The binder covers a surface of the lambda recombination protein, from a viral metagenome, where hydrophobic side chains on several helices lie among charged residues and exposed loop backbone. It is a 94-residue minibinder that meets this surface mainly through its second and third helices. All structures and changes in binding described here come from computation, not measurement.

Target sequence: MKITKLDALFSRYVRLLADGRCGKCGKHVGYENLATAHFYGRIRHTVRWDIRNVVALCNPCHYWLDVNPLAKSSFMYEVLSKEEIRELNRIANLTTKDYPIDKEALVKKFREGIKRLWEE

Starting binder: DYVEEFERLRQRLERLARIYEESARSGDGERFKERLREDVQRVRRKMRSLRREFDKRRRSSSSSDADPDRDSEVTSAYREAWFLLRRLFRLLDA

In silico complex, binder last:
Amino acid sequence: MKITKLDALFSRYVRLLADGRCGKCGKHVGYENLATAHFYGRIRHTVRWDIRNVVALCNPCHYWLDVNPLAKSSFMYEVLSKEEIRELNRIANLTTKDYPIDKEALVKKFREGIKRLWEE
Amino acid sequence: DYVEEFERLRQRLERLARIYEESARSGDGERFKERLREDVQRVRRKMRSLRREFDKRRRSSSSSDADPDRDSEVTSAYREAWFLLRRLFRLLDA
């Protein structure tokens, strides 16, 4: 399974769930103009496709949080509970040897989720 | 009142979250989980409809009728419900 295909499905699911609306400013920019912004970077494969680790954002909000680490941290606490942040941090610091990622299961999950959201 | 509507939807999502947690412990998961997904989807559709209606009314309002503090309250109530909705989609689609 190619990672780029899983990335595309994941991004589609996240952006559809957001209904074209930026998760920070609330502005409706449309599905095509949302980015899937990661809290822990995409190099951390244990959390790369974890819904807790992402928010759909318009490009201005995405850029603002990228260049303002304290604002990004504060925003993370707005989006997630303390328990979710703790668990995400724990997983993000594991290797895929210790936390294996079943990419085929993720593909199935996001395809099913996309189908449910597409009827909106 | 849009604040009240989004607060009611958030409270309904909280009740659905508690039902999910209870059903997960009981092991009666898959059939009950599908019903919960349908209910969460219904809440999402209502949230979408209400937010679109609010946005439409704000576009048609004159600047003299604007109430930024009230609009901020509506946006905040929507966001809190949306974050909980997102959490439920994650749990139910796992």
């Amino acid at each position: 399974m190619k990672i780029t295909k899983l990335d595309a499905l994941f991004s589609r699911y996240v952006r559809l769930l957001a209904d074209g609306r930026c998760g920070k400013c609330g502005k409706h920019v449309g599905y095509e103009n949302l980015a899937t912004a990661h809290f822990y970077g995409r190099i951390r494969h244990t959390v790369r496709w974890d819904i807790r680790n992402v928010v759909a954002l318009c490009n201005p909000c995405h850029y603002w949080l990228d260049v303002n680490p304290l604002a990004k941290s504060s925003f993370m606490y707005e989006v997630l509970s303390k328990e979710e942040i703790r668990e995400l941090n724990r997983i993000a610091n594991l290797t895929t040897k210790d936390y294996p990622i079943d990419k085929e299961a993720l593909v199935k999950k996001f395809r099913e989720g996309i189908k449910r959201l597409w009827e909106e | 009142d849009y604040v009240e509507e989004f607060e009611r939807l958030r409270q309904r999502l909280e009740r659905l979250a508690r039902i999910y947690e209870e059903s997960a412990r009981s092991g009666d998961g898959e059939r009950f989980k599908e019903r919960l997904r349908e209910d969460v989807q219904r809440v999402r559709r209502k949230m979408r409809s209400l937010r679109r209606e609010f946005d439409k009314r704000r576009r048609s309002s004159s600047s003299s009728d604007a109430d930024p503090d009230r609009d901020s309250e509506v946006t905040s109530a929507y966001r809190e419900a949306w974050f909980l909705l997102r959490r439920l989609f994650r749990l139910l689609d796992a």

The first candidate, R52M, replaces a binder arginine on helix 2 that forms a salt bridge with target D19. Taken alone, this variant is predicted to bind less tightly than the starting design. It adopts no reliable pose, so whether the missing bridge is responsible remains unclear.

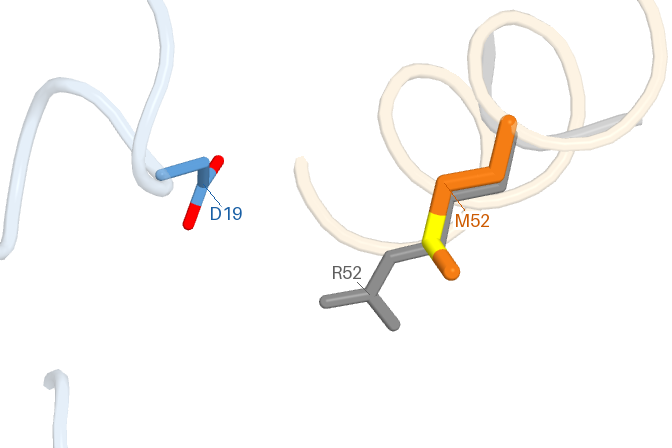
R52M beside target D19, with the old side chain in gray, the new one in orange and the target in blue. Only one of the repeated predictions is pictured each time, with dashes for its possible hydrogen bonds; the text goes by what most predictions agree on, which may be fewer bonds.

On helix 3, R90S shortens an arginine that rests against target I51 and R52 and pairs with E84. Modelled in the complex, the variant is seemingly a stronger binder, and it becomes the running best. Serine still touches I51 and hydrogen-bonds to target K109 through both side chain and backbone. Removing a positive charge beside target R52 probably helps too.

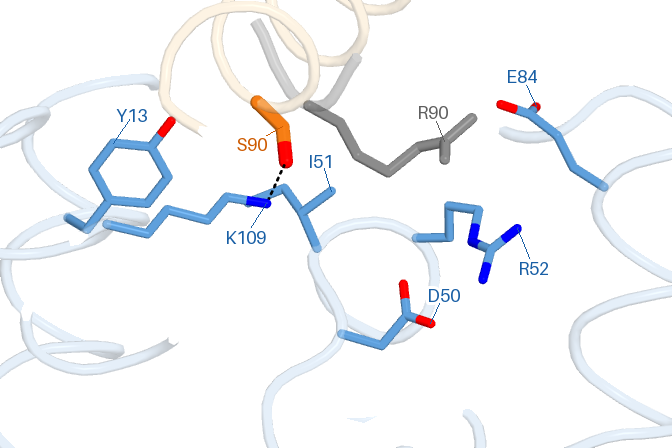
R90S among target I51, R52, E84 and K109.

R86Y changes a helix 3 arginine that touches target I51 and hydrogen-bonds to the backbone of V54. Here the prediction is that binding falls sharply. Tyrosine lies against target L17 and I51 but lacks the backbone bond, and two contacts with target K109 disappear. The added packing apparently cannot repay these losses.

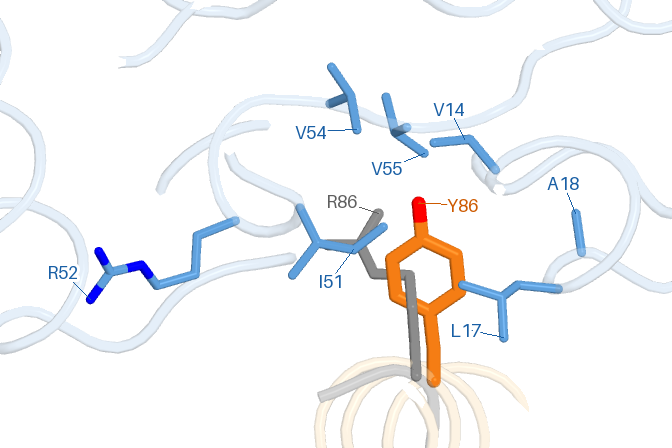
R86Y with target L17, I51 and V54.

The next candidate combines D55N, at a helix 2 aspartate paired with target R21, and F89L, at a helix 3 ring against target L17 and L117. What it does to predicted binding is reduce it greatly. No dependable pose emerges, and either the lost charge or the smaller hydrophobic side chain could be responsible.

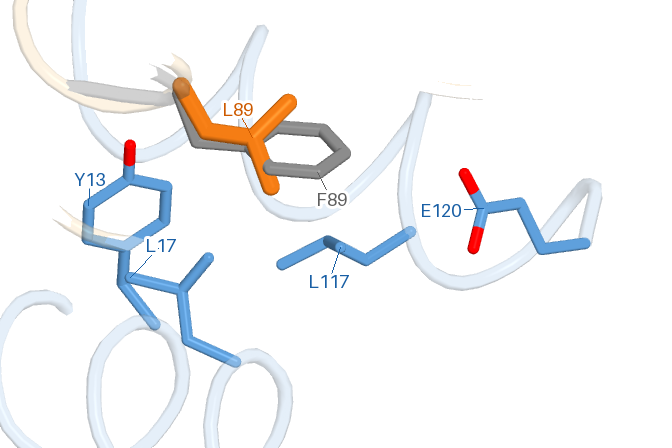
F89L, laid onto the earlier pose, near target Y13, L17 and L117.

D55W replaces the same partner of target R21, while R79W replaces a helix 3 arginine that bonds to the target's K24 backbone and pairs with E78. The computed result is a probable severe impairment. The pose is uncertain, but two bulky, neutral rings plausibly suit these charged sites poorly.

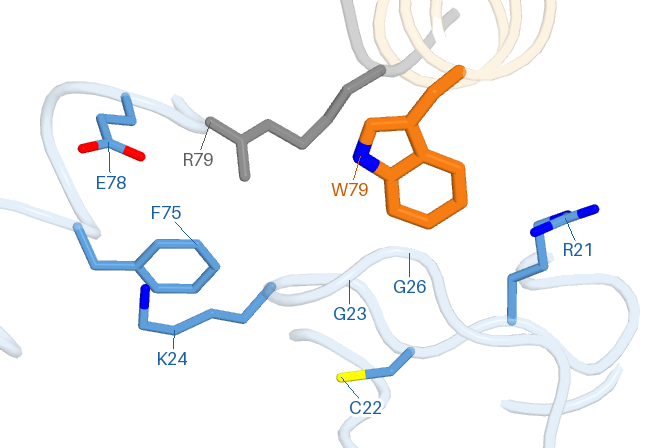
R79W near target K24, F75 and E78.

D55E lengthens the acid facing target R21, and A94G trims the terminal residue, which grazes target K109. In this binder, the pair greatly reduces predicted binding. Both contacts persist, and binder R48 even regains a bridge to target E120, so the contacts do not explain the loss.

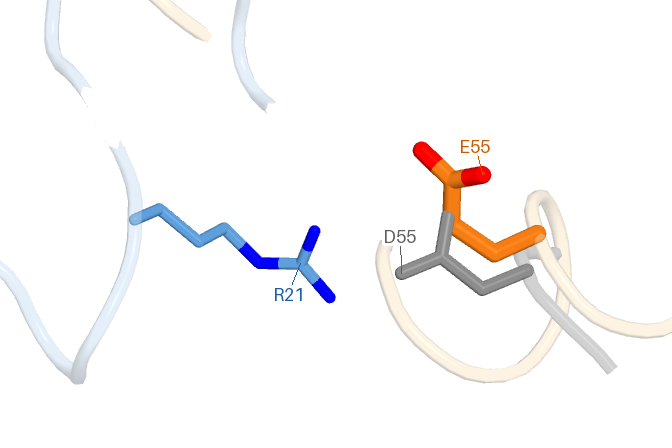
D55E opposite target R21.

In the binder's tail, D93Q alters an aspartate that hydrogen-bonds to target Y13, leans on Y13 and K109, and pairs with R116. Taken alone, the variant is expected to bind far less tightly than the running best. It cannot be placed reliably. Glutamine may fail by giving up the charge while offering little hydrophobic surface in return.

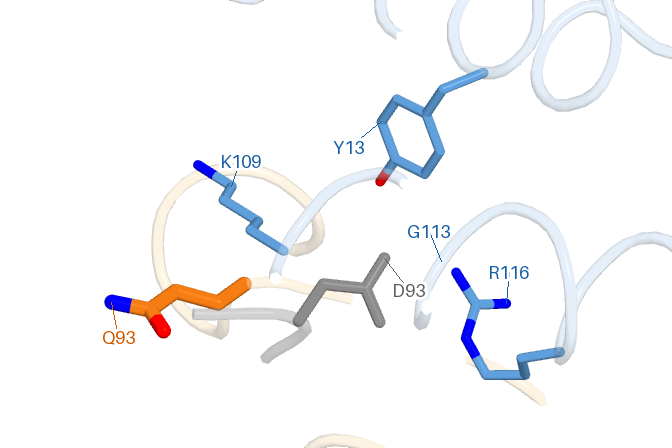
D93Q among target Y13, K109 and R116.

Y78D puts an acid on helix 3 where a tyrosine lies against target R21. The modelled variant appears to be a weaker binder. The new aspartate forms a salt bridge with R21, but binder D55 loses its own, suggesting that the swap merely moves a charge pair while sacrificing an aromatic ring.

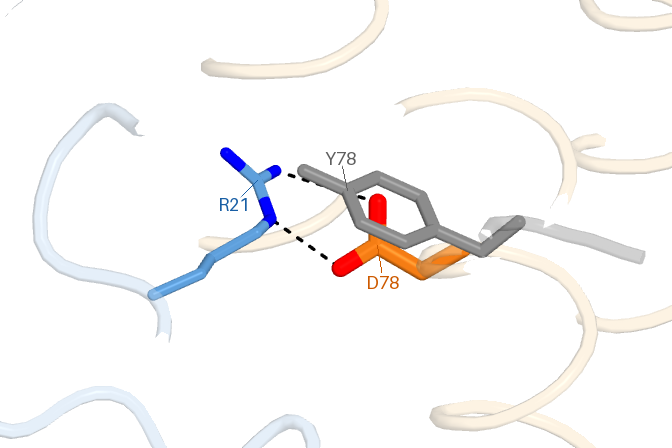
Y78D beside target R21.

R87L replaces a helix 3 arginine that touches and pairs with target E84. The predicted call is that binding goes up, and the swap joins R90S in the running best. Leucine rests on target R52, and binder R48 recovers its bridge to target E120. As at position 90, a neutral side chain may be a better neighbour for the target's arginine.

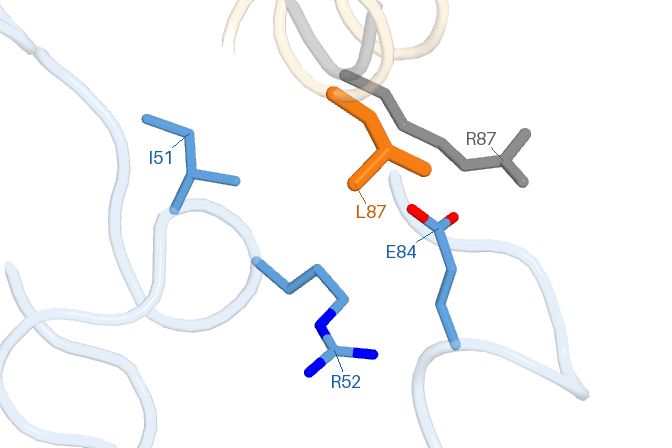
R87L with target I51, R52 and E84.

R48Q alters a helix 2 arginine bridging target D19 and E120, while S90A alters the serine that touches target I51 and bonds to K109. Their computed effect, relative to the running best, is to reduce binding greatly. No trustworthy pose results. Both swaps remove groups that make polar contacts, and their costs cannot be separated.

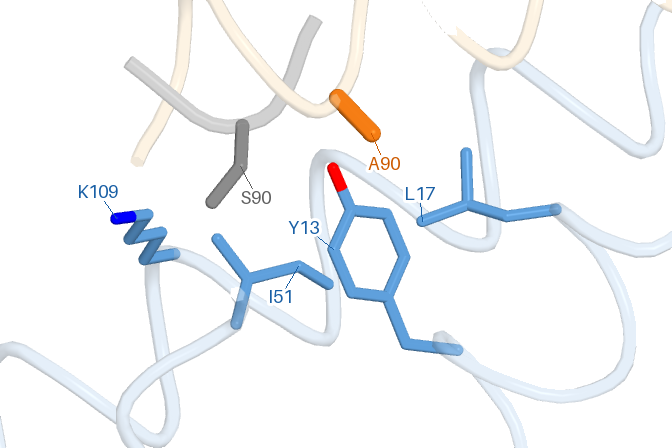
S90A among target Y13, I51 and K109.

Two helix 2 arginines change in R37A and R44I. The first lies against the like-charged target R116. The second bonds to the backbone of target L16 and L17, touches L17 and L117, and pairs with E120. On this target, a large impairment is predicted. The pose is unresolved, though isoleucine's inability to donate side-chain hydrogen bonds is one possible cause.

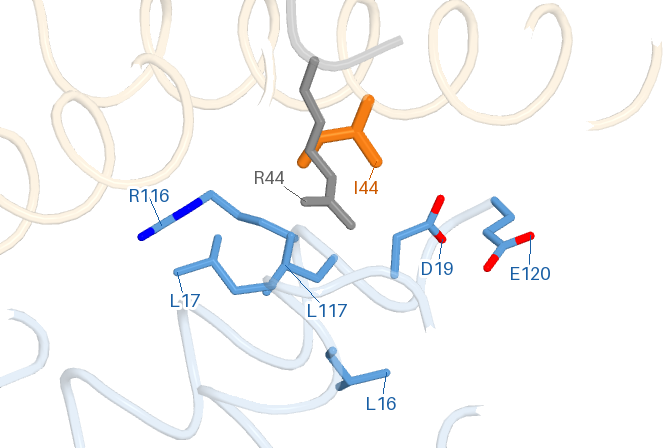
R44I near target L16, L17, L117 and E120.

R44W alone replaces that same arginine, with its backbone bonds and its bridge to target E120. In this binder, the swap sharply lowers modelled binding. Tryptophan retains the bond to target L17 and touches L117 and E120, but the L16 bond and the bridge vanish, as does binder R48's bridge to target D19. The site seems to need arginine's charge and multiple donors more than bulk.

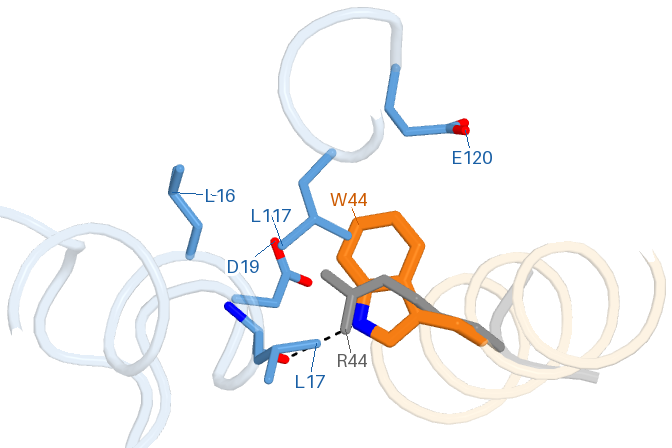
R44W with target L16, L17, D19 and E120.

R44Q revisits this partner of target L16, L17 and E120, together with R79E, at the arginine engaging target K24, E78 and V79. Taken together, the swaps are predicted to leave binding far weaker than in the running best. No pose is dependable, but two salt bridges are forfeited, and the new glutamate might repel target E78.

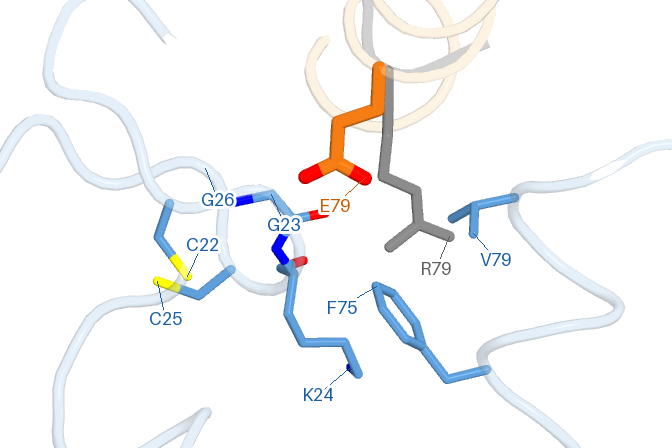
R79E, laid onto the earlier pose, near target K24, F75 and V79.

R52E reverses a binder charge paired with target D19, and D93L replaces the aspartate contacting target Y13, K109 and R116. Modelled with the target, the variant is seemingly a stronger binder, and both swaps enter the running best. Leucine settles against target Y13, K109, E112 and G113, whereas glutamate only brushes R21. Binder E34 and R44 take over the bridges to target R116 and D19, respectively. Broader packing with compensated charge pairs could explain the gain, although neither swap is isolated.

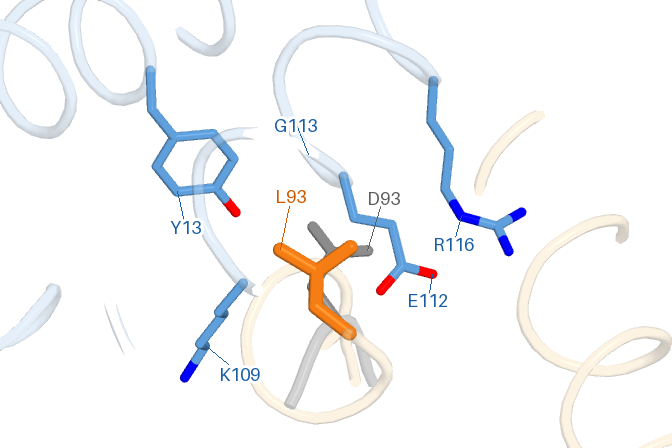
D93L among target Y13, K109, E112 and G113.

R51K changes a helix 2 arginine that lies along target R21 and bonds to the G26 backbone, while F89H changes the ring against target Y13, L17 and L117. The computed call is that binding drops steeply. Lysine stays beside the like-charged R21 without the backbone bond, and histidine bonds to Y13 but leaves L17. This candidate alone cannot show which change matters.

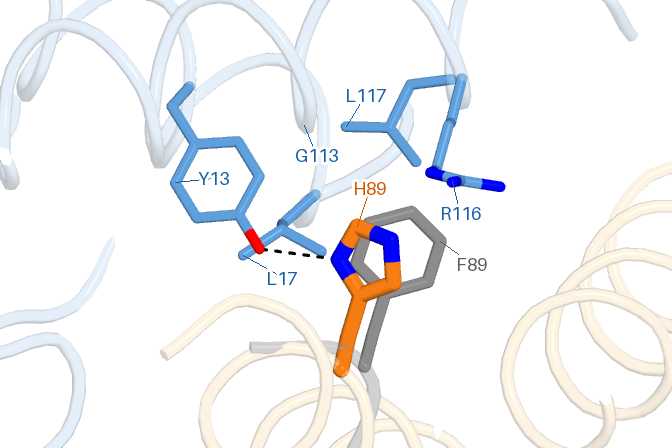
F89H with target Y13, L17 and L117.

Another candidate pairs F89H, in the same hydrophobic site, with E80Q, at a helix 3 glutamate that has no steady target contact. What this does to predicted binding is essentially nothing, and neither swap is kept. Glutamine just grazes target E78. Histidine retains all three packing partners and bonds to target Y13 as binder S90 ceases to, perhaps an even trade.

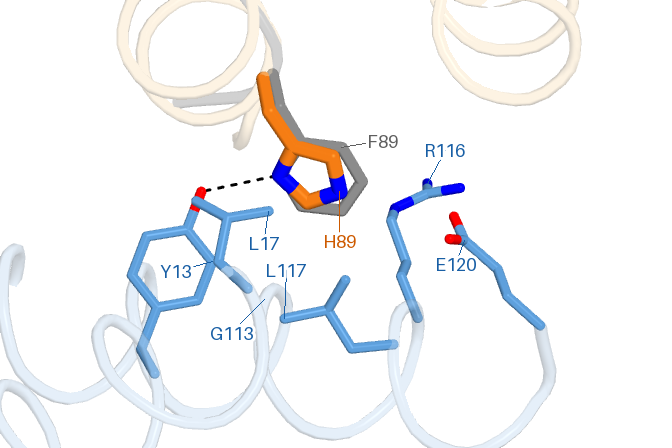
F89H near target Y13, L17, R116 and L117.

F89H is also tried singly, replacing the phenylalanine against target Y13, L17 and L117. The prediction is a probable wash, and the running best stands. Histidine again preserves the packing and takes over the Y13 bond. That tolerance points to R51K, perhaps through its lost bond to target G26, as the main liability in the earlier pair.

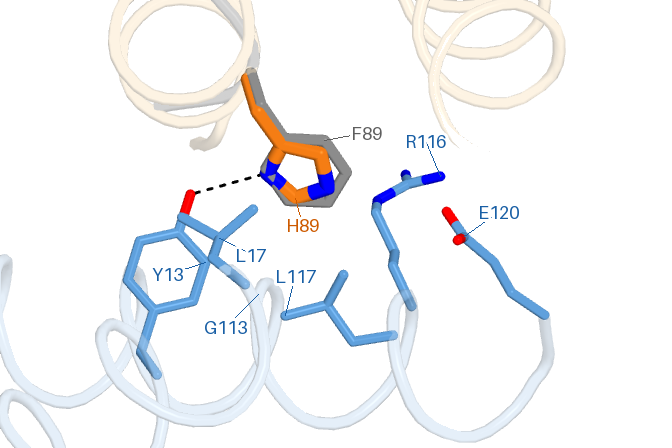
F89H among target Y13, L17, L117 and E120.

The best design overall carries R52E, R87L, R90S and D93L. Its interface is modelled with confidence, and it is predicted to bind far better than the starting design.

Final binder: DYVEEFERLRQRLERLARIYEESARSGDGERFKERLREDVQRVRRKMRSLREEFDKRRRSSSSSDADPDRDSEVTSAYREAWFLLRLLFSLLLA

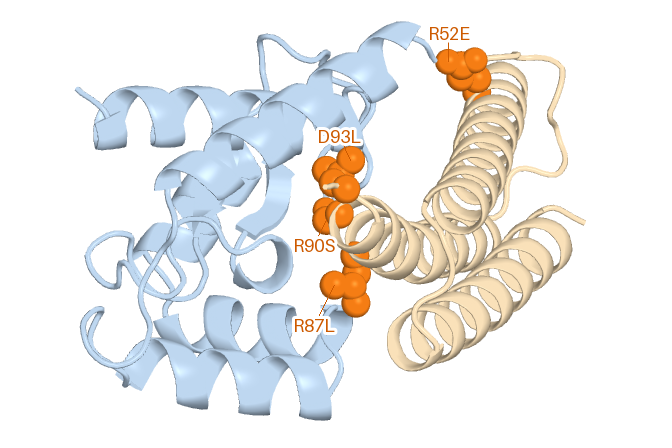
The final complex, with the target in pale blue, the binder in pale orange and the side chains that differ from the start as orange spheres.

The predictions favor a binder whose arginines reach the target's backbone and acids: R44 to L16 and D19, R51 to G26, R86 to I51 and V54, R48 to D19, and R79 to K24 and E78. Only positions 44 and 86 among these are tested singly, and both fare badly with an aromatic replacement. Around target R21, the favored arrangement keeps binder Y78 and, on the evidence of paired swaps, D55. Binder W82 and F83, never varied, cover hydrophobic target residues, while position 89 accepts either phenylalanine or histidine.

Near target I51 and R52, the predictions favor neutral residues over arginine, with leucine at binder position 87 and serine at 90. Leucine also suits position 93, at least alongside glutamate at binder position 52. The choices to avoid are positive charge crowding target R52, glutamine at binder position 93, a second acid competing for target R21, and swaps that surrender the arginines' hydrogen bonds to the target's backbone, even one as conservative as lysine.